Engineer: The surface this antibody Fv covers is mostly strands, with a few loop residues, on a Bacillus protein called Group-specific protein.

The target sequence is: MRTYIVKSLFIEGLGEEINYDQAYFKINREKNCKWTIDVEYPGPKDYFIMAAYYDKEVEVTFSTIYATGIKGIAEVKKVQANSNYVQLSGIELL

The starting heavy and light chains are: VH: QVQLVQSGAEVKKPGASVKVSCKASGYLSVLDLIHWVRQAPGQGLEWMGWINIKAGNTNYAQKVQGRVTMTADTSTSTAYMDLRSLRSDDTAVYYCARSYFPVPLDVWGQGTTVTVSS VL: DIVMTQTPLSLSVTPGQPASISCKSSQSLVDIDGNNLLYWYLQKPGQPPQLLIYEASNRDSGVPDRFSGSGSGTDFTLKISRVEAEDVGIYYCMQTLDVSPTFGQGTKVEIK

The predicted pose of the binder on its target:
Amino acid sequence: MRTYIVKSLFIEGLGEEINYDQAYFKINREKNCKWTIDVEYPGPKDYFIMAAYYDKEVEVTFSTIYATGIKGIAEVKKVQANSNYVQLSGIELL
Amino acid sequence: QVQLVQSGAEVKKPGASVKVSCKASGYLSVLDLIHWVRQAPGQGLEWMGWINIKAGNTNYAQKVQGRVTMTADTSTSTAYMDLRSLRSDDTAVYYCARSYFPVPLDVWGQGTTVTVSS
Amino acid sequence: DIVMTQTPLSLSVTPGQPASISCKSSQSLVDIDGNNLLYWYLQKPGQPPQLLIYEASNRDSGVPDRFSGSGSGTDFTLKISRVEAEDVGIYYCMQTLDVSPTFGQGTKVEIK
Repeated sequence: MRTYIVKSLFIEGLGEEINYDQAYFKINREKNCKWTIDVEYPGPKDYFIMAAYYDKEVEVTFSTIYATGIKGIAEVKKVQANSNYVQLSGIELL
Repeated sequence: QVQLVQSGAEVKKPGASVKVSCKASGYLSVLDLIHWVRQAPGQGLEWMGWINIKAGNTNYAQKVQGRVTMTADTSTSTAYMDLRSLRSDDTAVYYCARSYFPVPLDVWGQGTTVTVSS
Repeated sequence: DIVMTQTPLSLSVTPGQPASISCKSSQSLVDIDGNNLLYWYLQKPGQPPQLLIYEASNRDSGVPDRFSGSGSGTDFTLKISRVEAEDVGIYYCMQTLDVSPTFGQGTKVEIK
């Protein structure tokens, strides 16, 4: 598994820029390229609380130091009972 | 099996430019990079930069910053390295190499000899 | 840039005897996941380099088991348990912890 710092993160259809403290793109090519983006202290907070409650599918655009504008489809997941962390569980890299 | 096939040898004068091509067989994802590495006669390997063909972004070694441009044509899976304002110490074999996530520089092209002489 | 220092720079080996190459980095090559981002390449005479070892200790596909990599942090070693004639060439260590990879100076291995 390899972890990259996310440099920018955008969710299609949100209507505003995501705020967060840190985000990490994690990927394991050996497991059919299973990937996640772990987002610390995401905002707008109400959006992520509701998105995580419904396991909402979102299209994301993110960047790492190696790639600008990576597109993917992910489900918003609650990592713990704590609303300060969400996981974008990868379905597809576009 | 992925293969990298490079353009032929070049002879240039100081102050000229050179553009080397590297054609990749097979699919490259947004996780993959094409690196350029050069080797002057009798010397070691020197990394020059990489391009993400799919995403289009690049990273250049400081030593060649401002003189190099790396581009790609996604329709032909071909990467290009353009080195300008050539000097005699740019004489080298220029290699392209693929990083296949998470394994870097796992496949190398055959090399392109660039000779810079007056 | 991360400086990679190889020792020795040249090595003359009797066939069938072991060989050992050291690579030291100017800073730790351990990433956030605990991986050592250190790689070994062999450049045989007249050929491009080829990958031998990835992430310090993993042999690439088709690499004979007489090659082994070890080490962590800043100190790494490549060992050849029994050197064969086909092992002649220049061995390079390389790091990818930084976004800009750097190579060691190379170690030339010859048969005496």

What does that surface offer?

Analyst: It offers positive charge at target R2 and R29, and a largely hydrophobic patch that includes target F25, I27, Y66 and I70. Numbering runs sequentially along each chain, with no antibody scheme, and I label binder residues heavy or light. Every structure and binding effect here is inferred by computation, not observed.

Engineer: We'll call the best design so far the reference. How does light D98Y look for binding?

Analyst: Poor; predicted binding deteriorates. This CDR-L3 aspartate only grazes target Y66, while the tyrosine hydrogen-bonds to it through its own backbone. That added bond doesn't explain the loss. The starting design remains the reference.

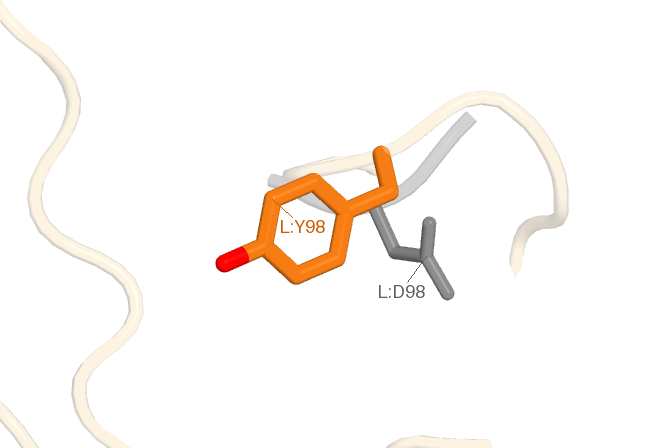
Light D98Y is shown with the old side chain gray and the new one orange; target residues, blue in close-ups, are too distant to appear here. These views use one predicted model apiece and draw its polar contacts as dashes; the text counts only contacts that most of the models share.

Engineer: Does heavy Y100N reduce the binder's affinity for the target?

Analyst: No, predicted affinity seems steady. The CDR-H3 tyrosine rests against target R29, whereas asparagine finds no lasting contact. Elsewhere, heavy L31 leaves target F25 and light D33 meets target M1. The ring appears dispensable, but the change isn't carried forward.

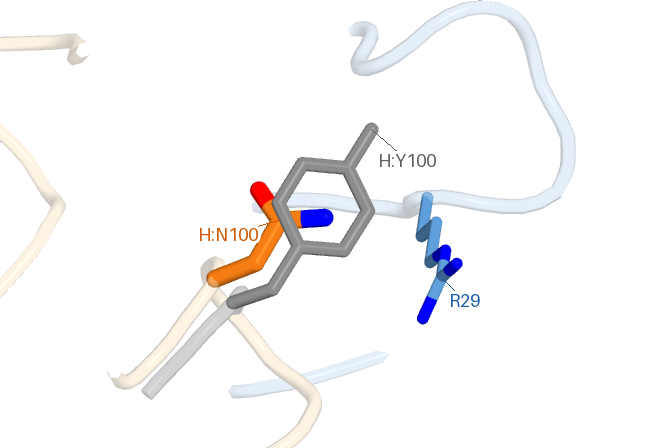
Heavy Y100N is shown beside target R29.

Engineer: Give me a call on heavy L31W: keep, cut, or indifferent?

Analyst: Cut; modelled binding worsens. In CDR-H1, leucine lies against target F25 and L93. Tryptophan retains those and reaches target I27 and I70 too. Its bulk may fit the patch less comfortably, even though it touches more of it.

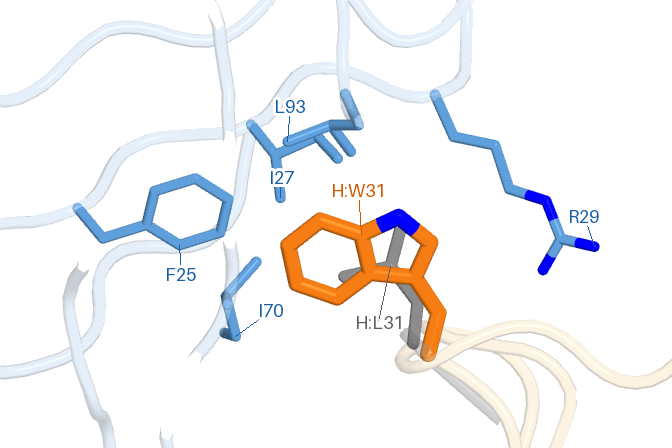
Heavy L31W is shown with target F25, I27, R29, I70 and L93.

Engineer: Classify heavy P102D as affinity-enhancing, affinity-reducing, or neutral.

Analyst: Affinity-enhancing, by prediction, and it becomes the reference. The CDR-H3 proline sits against target R2 and hydrogen-bonds to it through the binder's backbone. Aspartate preserves that arrangement and adds packing and a salt bridge with target R29. A negative charge near both arginines is the likely benefit.

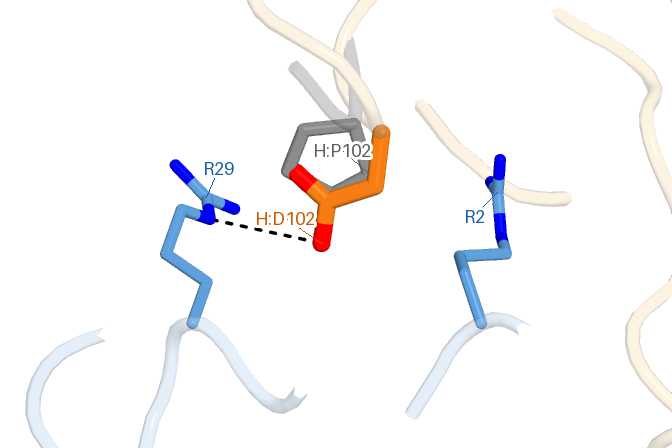
Heavy P102D is shown with target R2 and R29.

Engineer: What is the net effect on binding when the reference takes heavy F101W?

Analyst: Essentially none is predicted. In this reference, the CDR-H3 phenylalanine contacts target I27 and R29. Tryptophan also reaches target R2, N28 and C33, and its backbone hydrogen-bonds to target Y4. Either aromatic ring seems to serve, so phenylalanine stays in the reference.

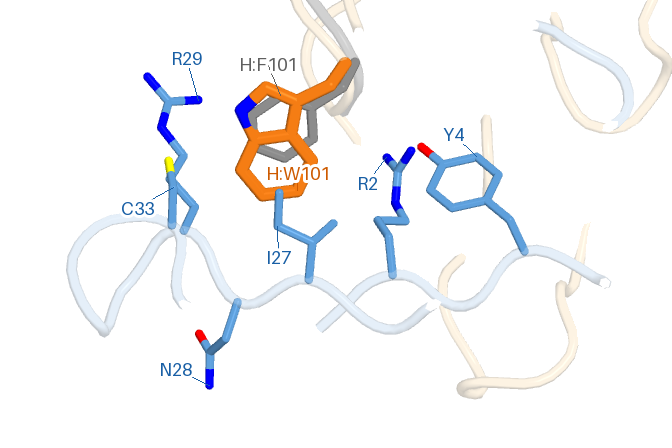
Heavy F101W is shown among target R2, Y4, I27, N28, R29 and C33.

Engineer: How does light D33K look for binding?

Analyst: Very poor; predicted binding deteriorates sharply. The CDR-L1 aspartate lies against target R2 and hydrogen-bonds to the backbone and side chain of target T3. With lysine, the binder can't be placed reliably, so its contacts are unknown. Plausibly, losing a hydrogen-bond acceptor and putting positive charge beside an arginine disrupts the site. Aspartate stays.

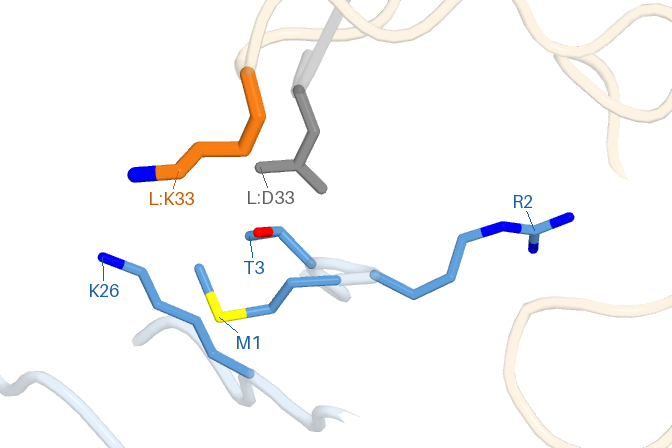
Light D33K is shown with target M1, R2, T3 and K26.

Engineer: Does light V99W reduce affinity?

Analyst: Yes, computed affinity seems to decrease, so valine stays. From CDR-L3, it nestles against target I65 and Y66. Tryptophan keeps those and adds target Y4, while light D33 gains packing with target T3. The contacts show no clear cause, though the site may prefer a compact side chain.

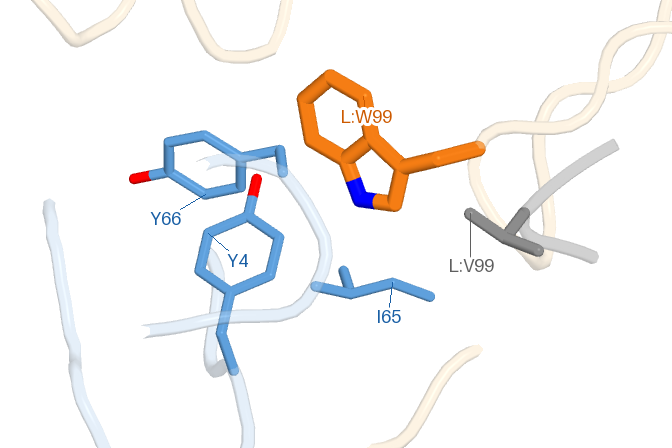
Light V99W is shown with target Y4, I65 and Y66.

Engineer: Your call on heavy V103D: keep, cut, or indifferent?

Analyst: Keep; predicted binding improves, making this the reference. The CDR-H3 valine hardly reaches target R29, while aspartate lies against it and forms salt bridges with target R2 and R29. A polar group probably suits these arginines better. The loop's other contacts shift too: heavy F101 trades target I27 and R29 for Y66 and A67, and heavy D102 loses its backbone hydrogen bond to target R2 but bonds to target Y4.

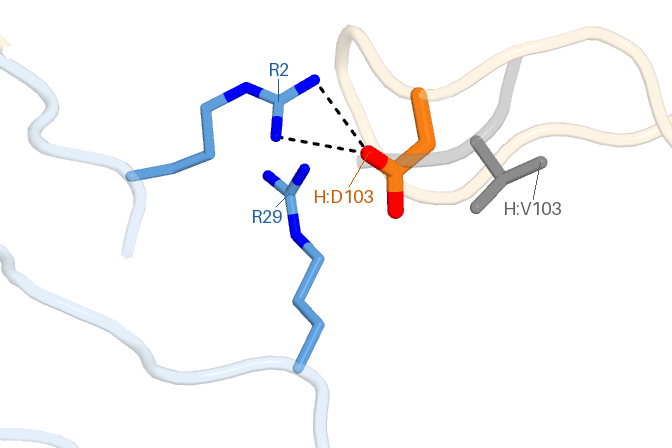
Heavy V103D is shown with target R2 and R29.

Engineer: Is light D31N affinity-enhancing, affinity-reducing, or neutral?

Analyst: Neutral in the predictions, so the reference stands. This CDR-L1 aspartate forms a salt bridge with target R2, which asparagine merely brushes. Light N35 also loses its hydrogen bond to the target M1 backbone. Other acidic residues around that arginine may make this bridge redundant.

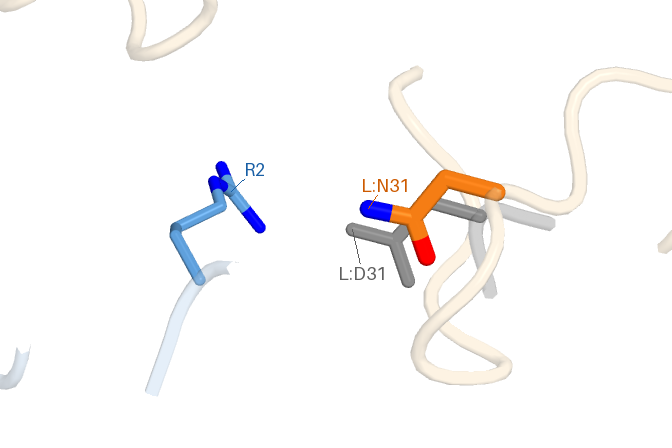
Light D31N is shown beside target R2.

Engineer: What is the net effect of altering the reference with heavy A55Q?

Analyst: A net loss in predicted binding. The CDR-H2 alanine touches target A67. Glutamine instead hydrogen-bonds to target T68 and the G69 backbone. Nearby heavy N57 loses its hold on target A67 and T68, bonding to the target Y66 backbone instead. The longer side chain may gain contacts at its neighbour's expense, so alanine stays.

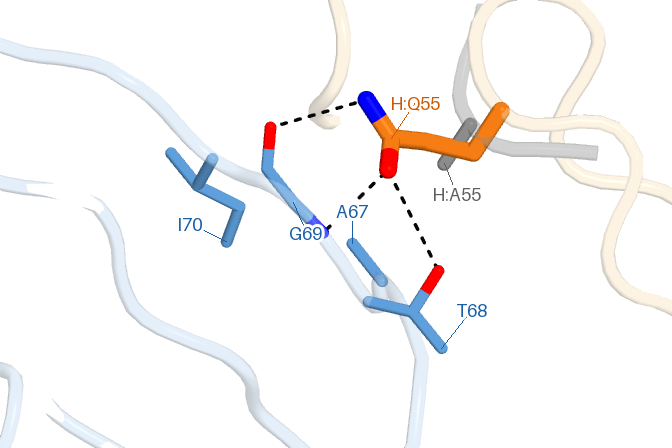
Heavy A55Q is shown with target A67, T68, G69 and I70.

Engineer: How does heavy D103Q look for binding?

Analyst: Unremarkable, with modelled binding about unchanged. Glutamine still lies against target R2 and R29, without the salt bridges. Light I32 gains target Y24, while light N35 and Y39 lose hydrogen bonds to target M1 and R2, respectively. This suggests that a polar side chain reaching the arginines is enough here, even uncharged. The reference keeps aspartate.

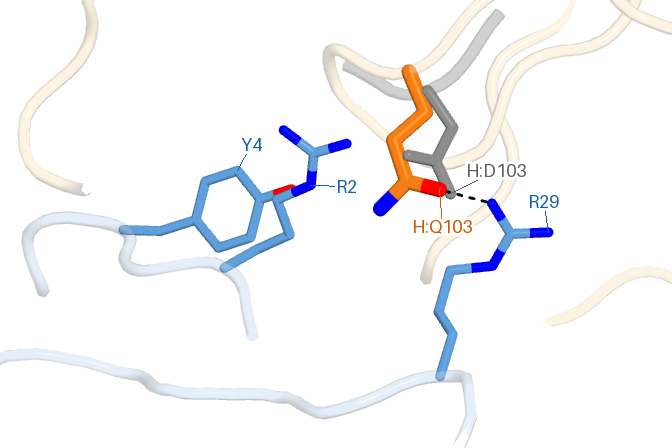
Heavy D103Q is shown with target R2, Y4 and R29.

Engineer: Does heavy F101R reduce affinity?

Analyst: Yes, predicted affinity falls steeply, and the change is dropped. Phenylalanine now sits against target Y4, Y66 and A67. Arginine lies instead by target I27 and R29, bringing like charges together, and heavy D102 loses its contacts with target Y4 and Y66. Repulsion and lost aromatic packing probably both contribute.

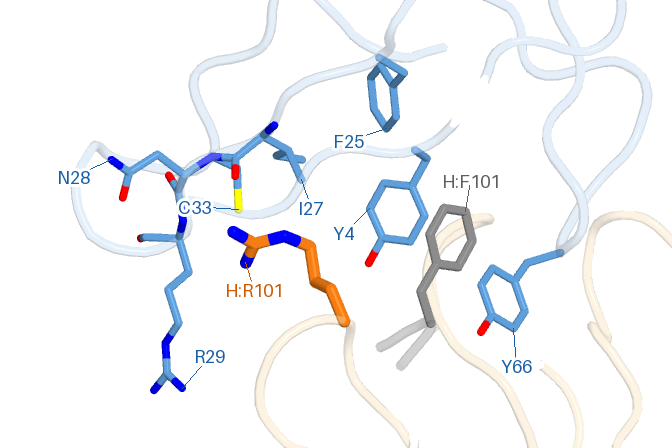
Heavy F101R is shown among target Y4, F25, I27, N28, R29, C33 and Y66.

Engineer: Keep, cut, or indifferent on heavy W50L?

Analyst: Cut; computed binding worsens. The CDR-H2 tryptophan presses against target Y66, while leucine has no consistent target contact. Heavy N57 shifts a hydrogen bond from target T68 to the Y66 backbone, and light N35 and Y39 lose theirs. The broad ring seems to supply reach that leucine lacks.

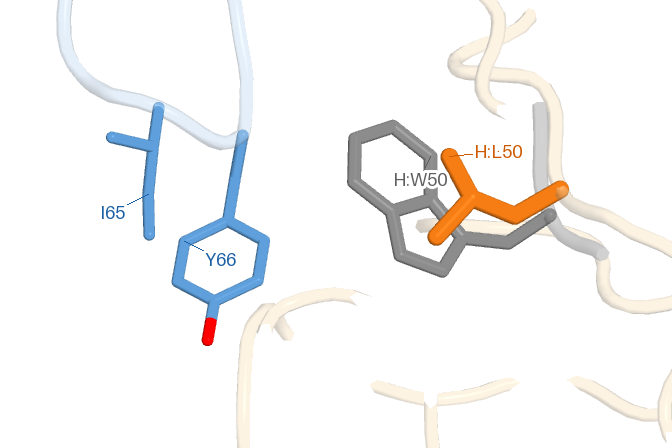
Heavy W50L is shown with target I65 and Y66.

Engineer: Classify the design combining heavy N57D, heavy F101W and light D31N: enhancing, reducing, or neutral?

Analyst: Predicted to be affinity-enhancing, and it becomes the reference. In CDR-H2, heavy D57 keeps asparagine's contacts with target A67 and T68, hydrogen bonds included. Heavy W101 retains target Y4 and Y66, gives up A67, and adds F25, T64 and I70. Light N31 forfeits the salt bridge to target R2. Elsewhere, heavy L31 gains target I27 and light I32 gains target Y24.

Wider aromatic packing may help, but no single change can take the credit. Light D31N alone looks neutral, as does heavy F101W in an earlier reference, and heavy N57D has no separate comparison.

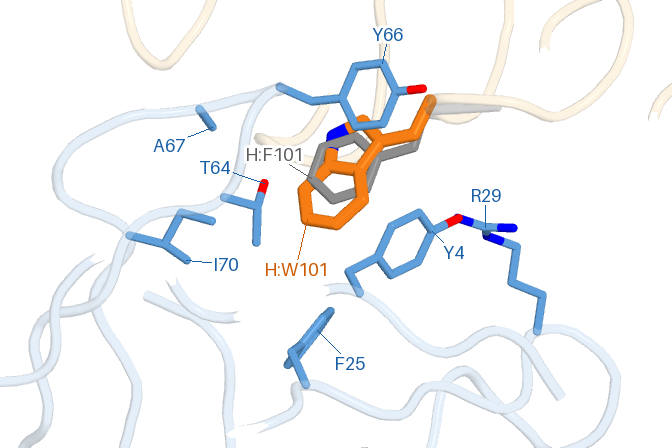
Heavy F101W is shown among target Y4, F25, R29, T64, Y66, A67 and I70.

Engineer: What is the net effect when the reference takes heavy Y100W?

Analyst: No appreciable effect is expected. Tyrosine and tryptophan both lean on target R29, and the larger ring finds no new partner. Tyrosine stays.

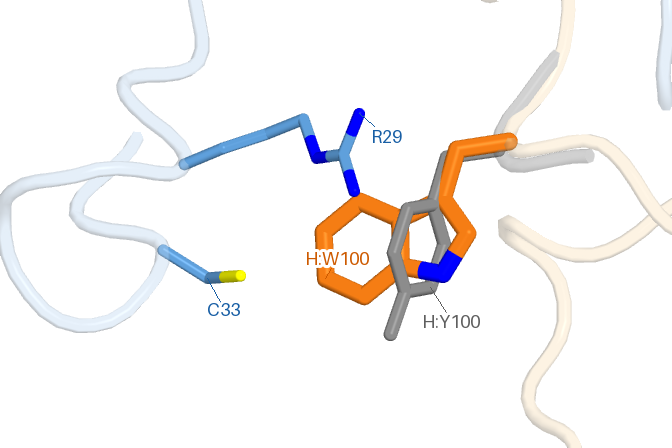
Heavy Y100W is shown with target R29 and C33.

Engineer: How does heavy L33F look for binding?

Analyst: Poor; modelled binding deteriorates, so leucine stays. Either side chain at this CDR-H1 position meets target Y66, and with phenylalanine, heavy L31 also gains target F25. The contacts don't account for the decline, though a rigid ring may fit less well.

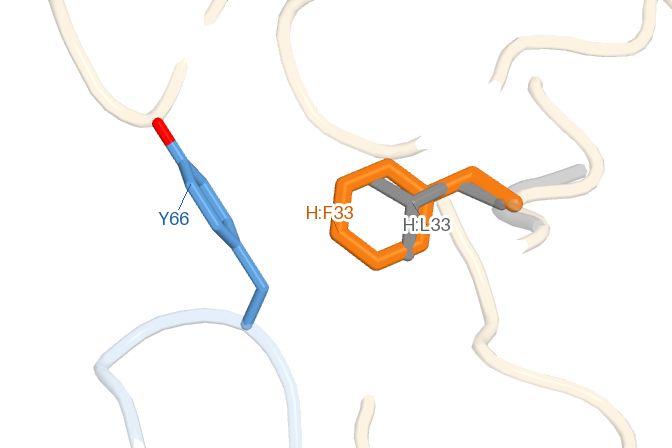
Heavy L33F is shown beside target Y66.

Engineer: Does heavy W101L reduce affinity?

Analyst: Yes, predicted affinity seems to decrease. Tryptophan spans target Y4, F25, T64, Y66 and I70, of which leucine keeps only Y4. Heavy D102 loses packing with target R2, and light Y39 loses its hydrogen bond there. The site apparently needs an aromatic ring's breadth as well as hydrophobicity, so tryptophan stays.

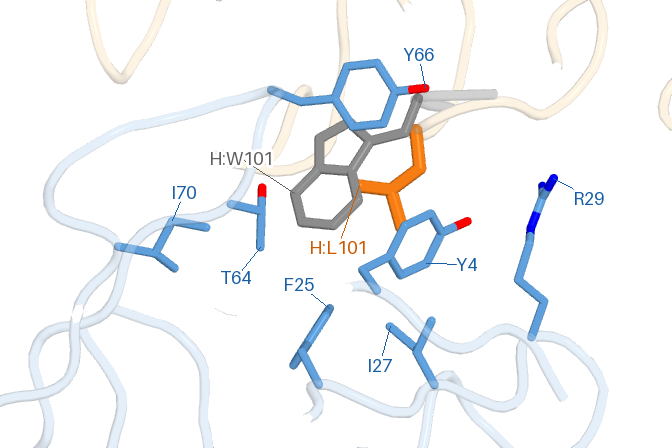
Heavy W101L is shown among target Y4, F25, I27, R29, T64, Y66 and I70.

Engineer: Give me a call on heavy Y100M: keep, cut, or indifferent?

Analyst: Indifferent; computed binding is flat, and the reference stands. Methionine lies along target R29 as tyrosine does and adds a hydrogen bond from its backbone, while heavy D102 loses touch with target Y66. With asparagine and tryptophan also neutral, this position looks permissive.

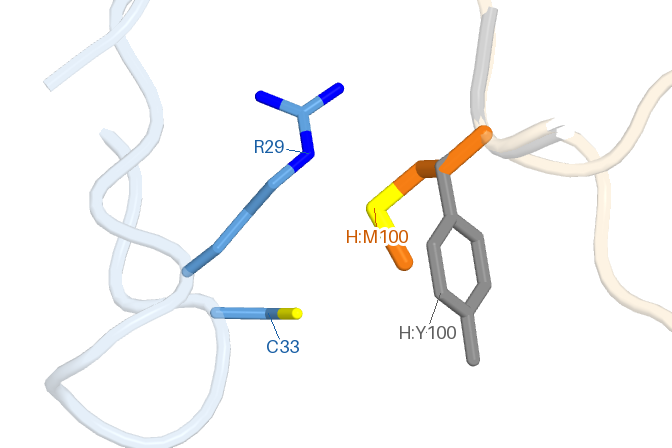
Heavy Y100M is shown with target R29 and C33.

Engineer: Which design is best overall?

Analyst: The one carrying heavy N57D, F101W, P102D and V103D with light D31N. It is predicted to bind far better than the start, with a confidently modelled interface.

Its sequence is: VH: QVQLVQSGAEVKKPGASVKVSCKASGYLSVLDLIHWVRQAPGQGLEWMGWINIKAGDTNYAQKVQGRVTMTADTSTSTAYMDLRSLRSDDTAVYYCARSYWDDPLDVWGQGTTVTVSS VL: DIVMTQTPLSLSVTPGQPASISCKSSQSLVNIDGNNLLYWYLQKPGQPPQLLIYEASNRDSGVPDRFSGSGSGTDFTLKISRVEAEDVGIYYCMQTLDVSPTFGQGTKVEIK

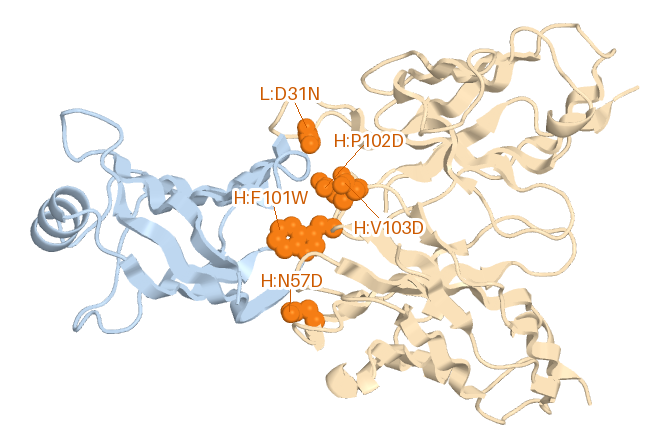
The whole final complex is shown with the target pale blue, the binder pale orange, and side chains that differ from the start as orange spheres.

Engineer: So what does this target want from a binder?

Analyst: The predictions favor acidic and polar side chains around target R2 and R29. In the final model, heavy D102 and light E55 form salt bridges with target R2, and heavy D103 bridges both arginines, though glutamine serves about as well there. Light D33 supplies hydrogen bonds to target T3.

They also favor an aromatic at heavy 101, with tryptophan in the best design, and a close fit around target Y66 from heavy W50, heavy L33 and light V99. A small heavy A55 seems to leave heavy 57 free to bond with target T68. Heavy 100 tolerates varied side chains, and light 31 can do without its charge.

They argue most strongly against positive charge at light 33 or heavy 101, near the target's arginines. They also disfavor shrinking heavy 50 or 101 to leucine, and adding bulk at heavy 31, 33 or 55 or light 98 or 99, even where the larger residue makes more contacts.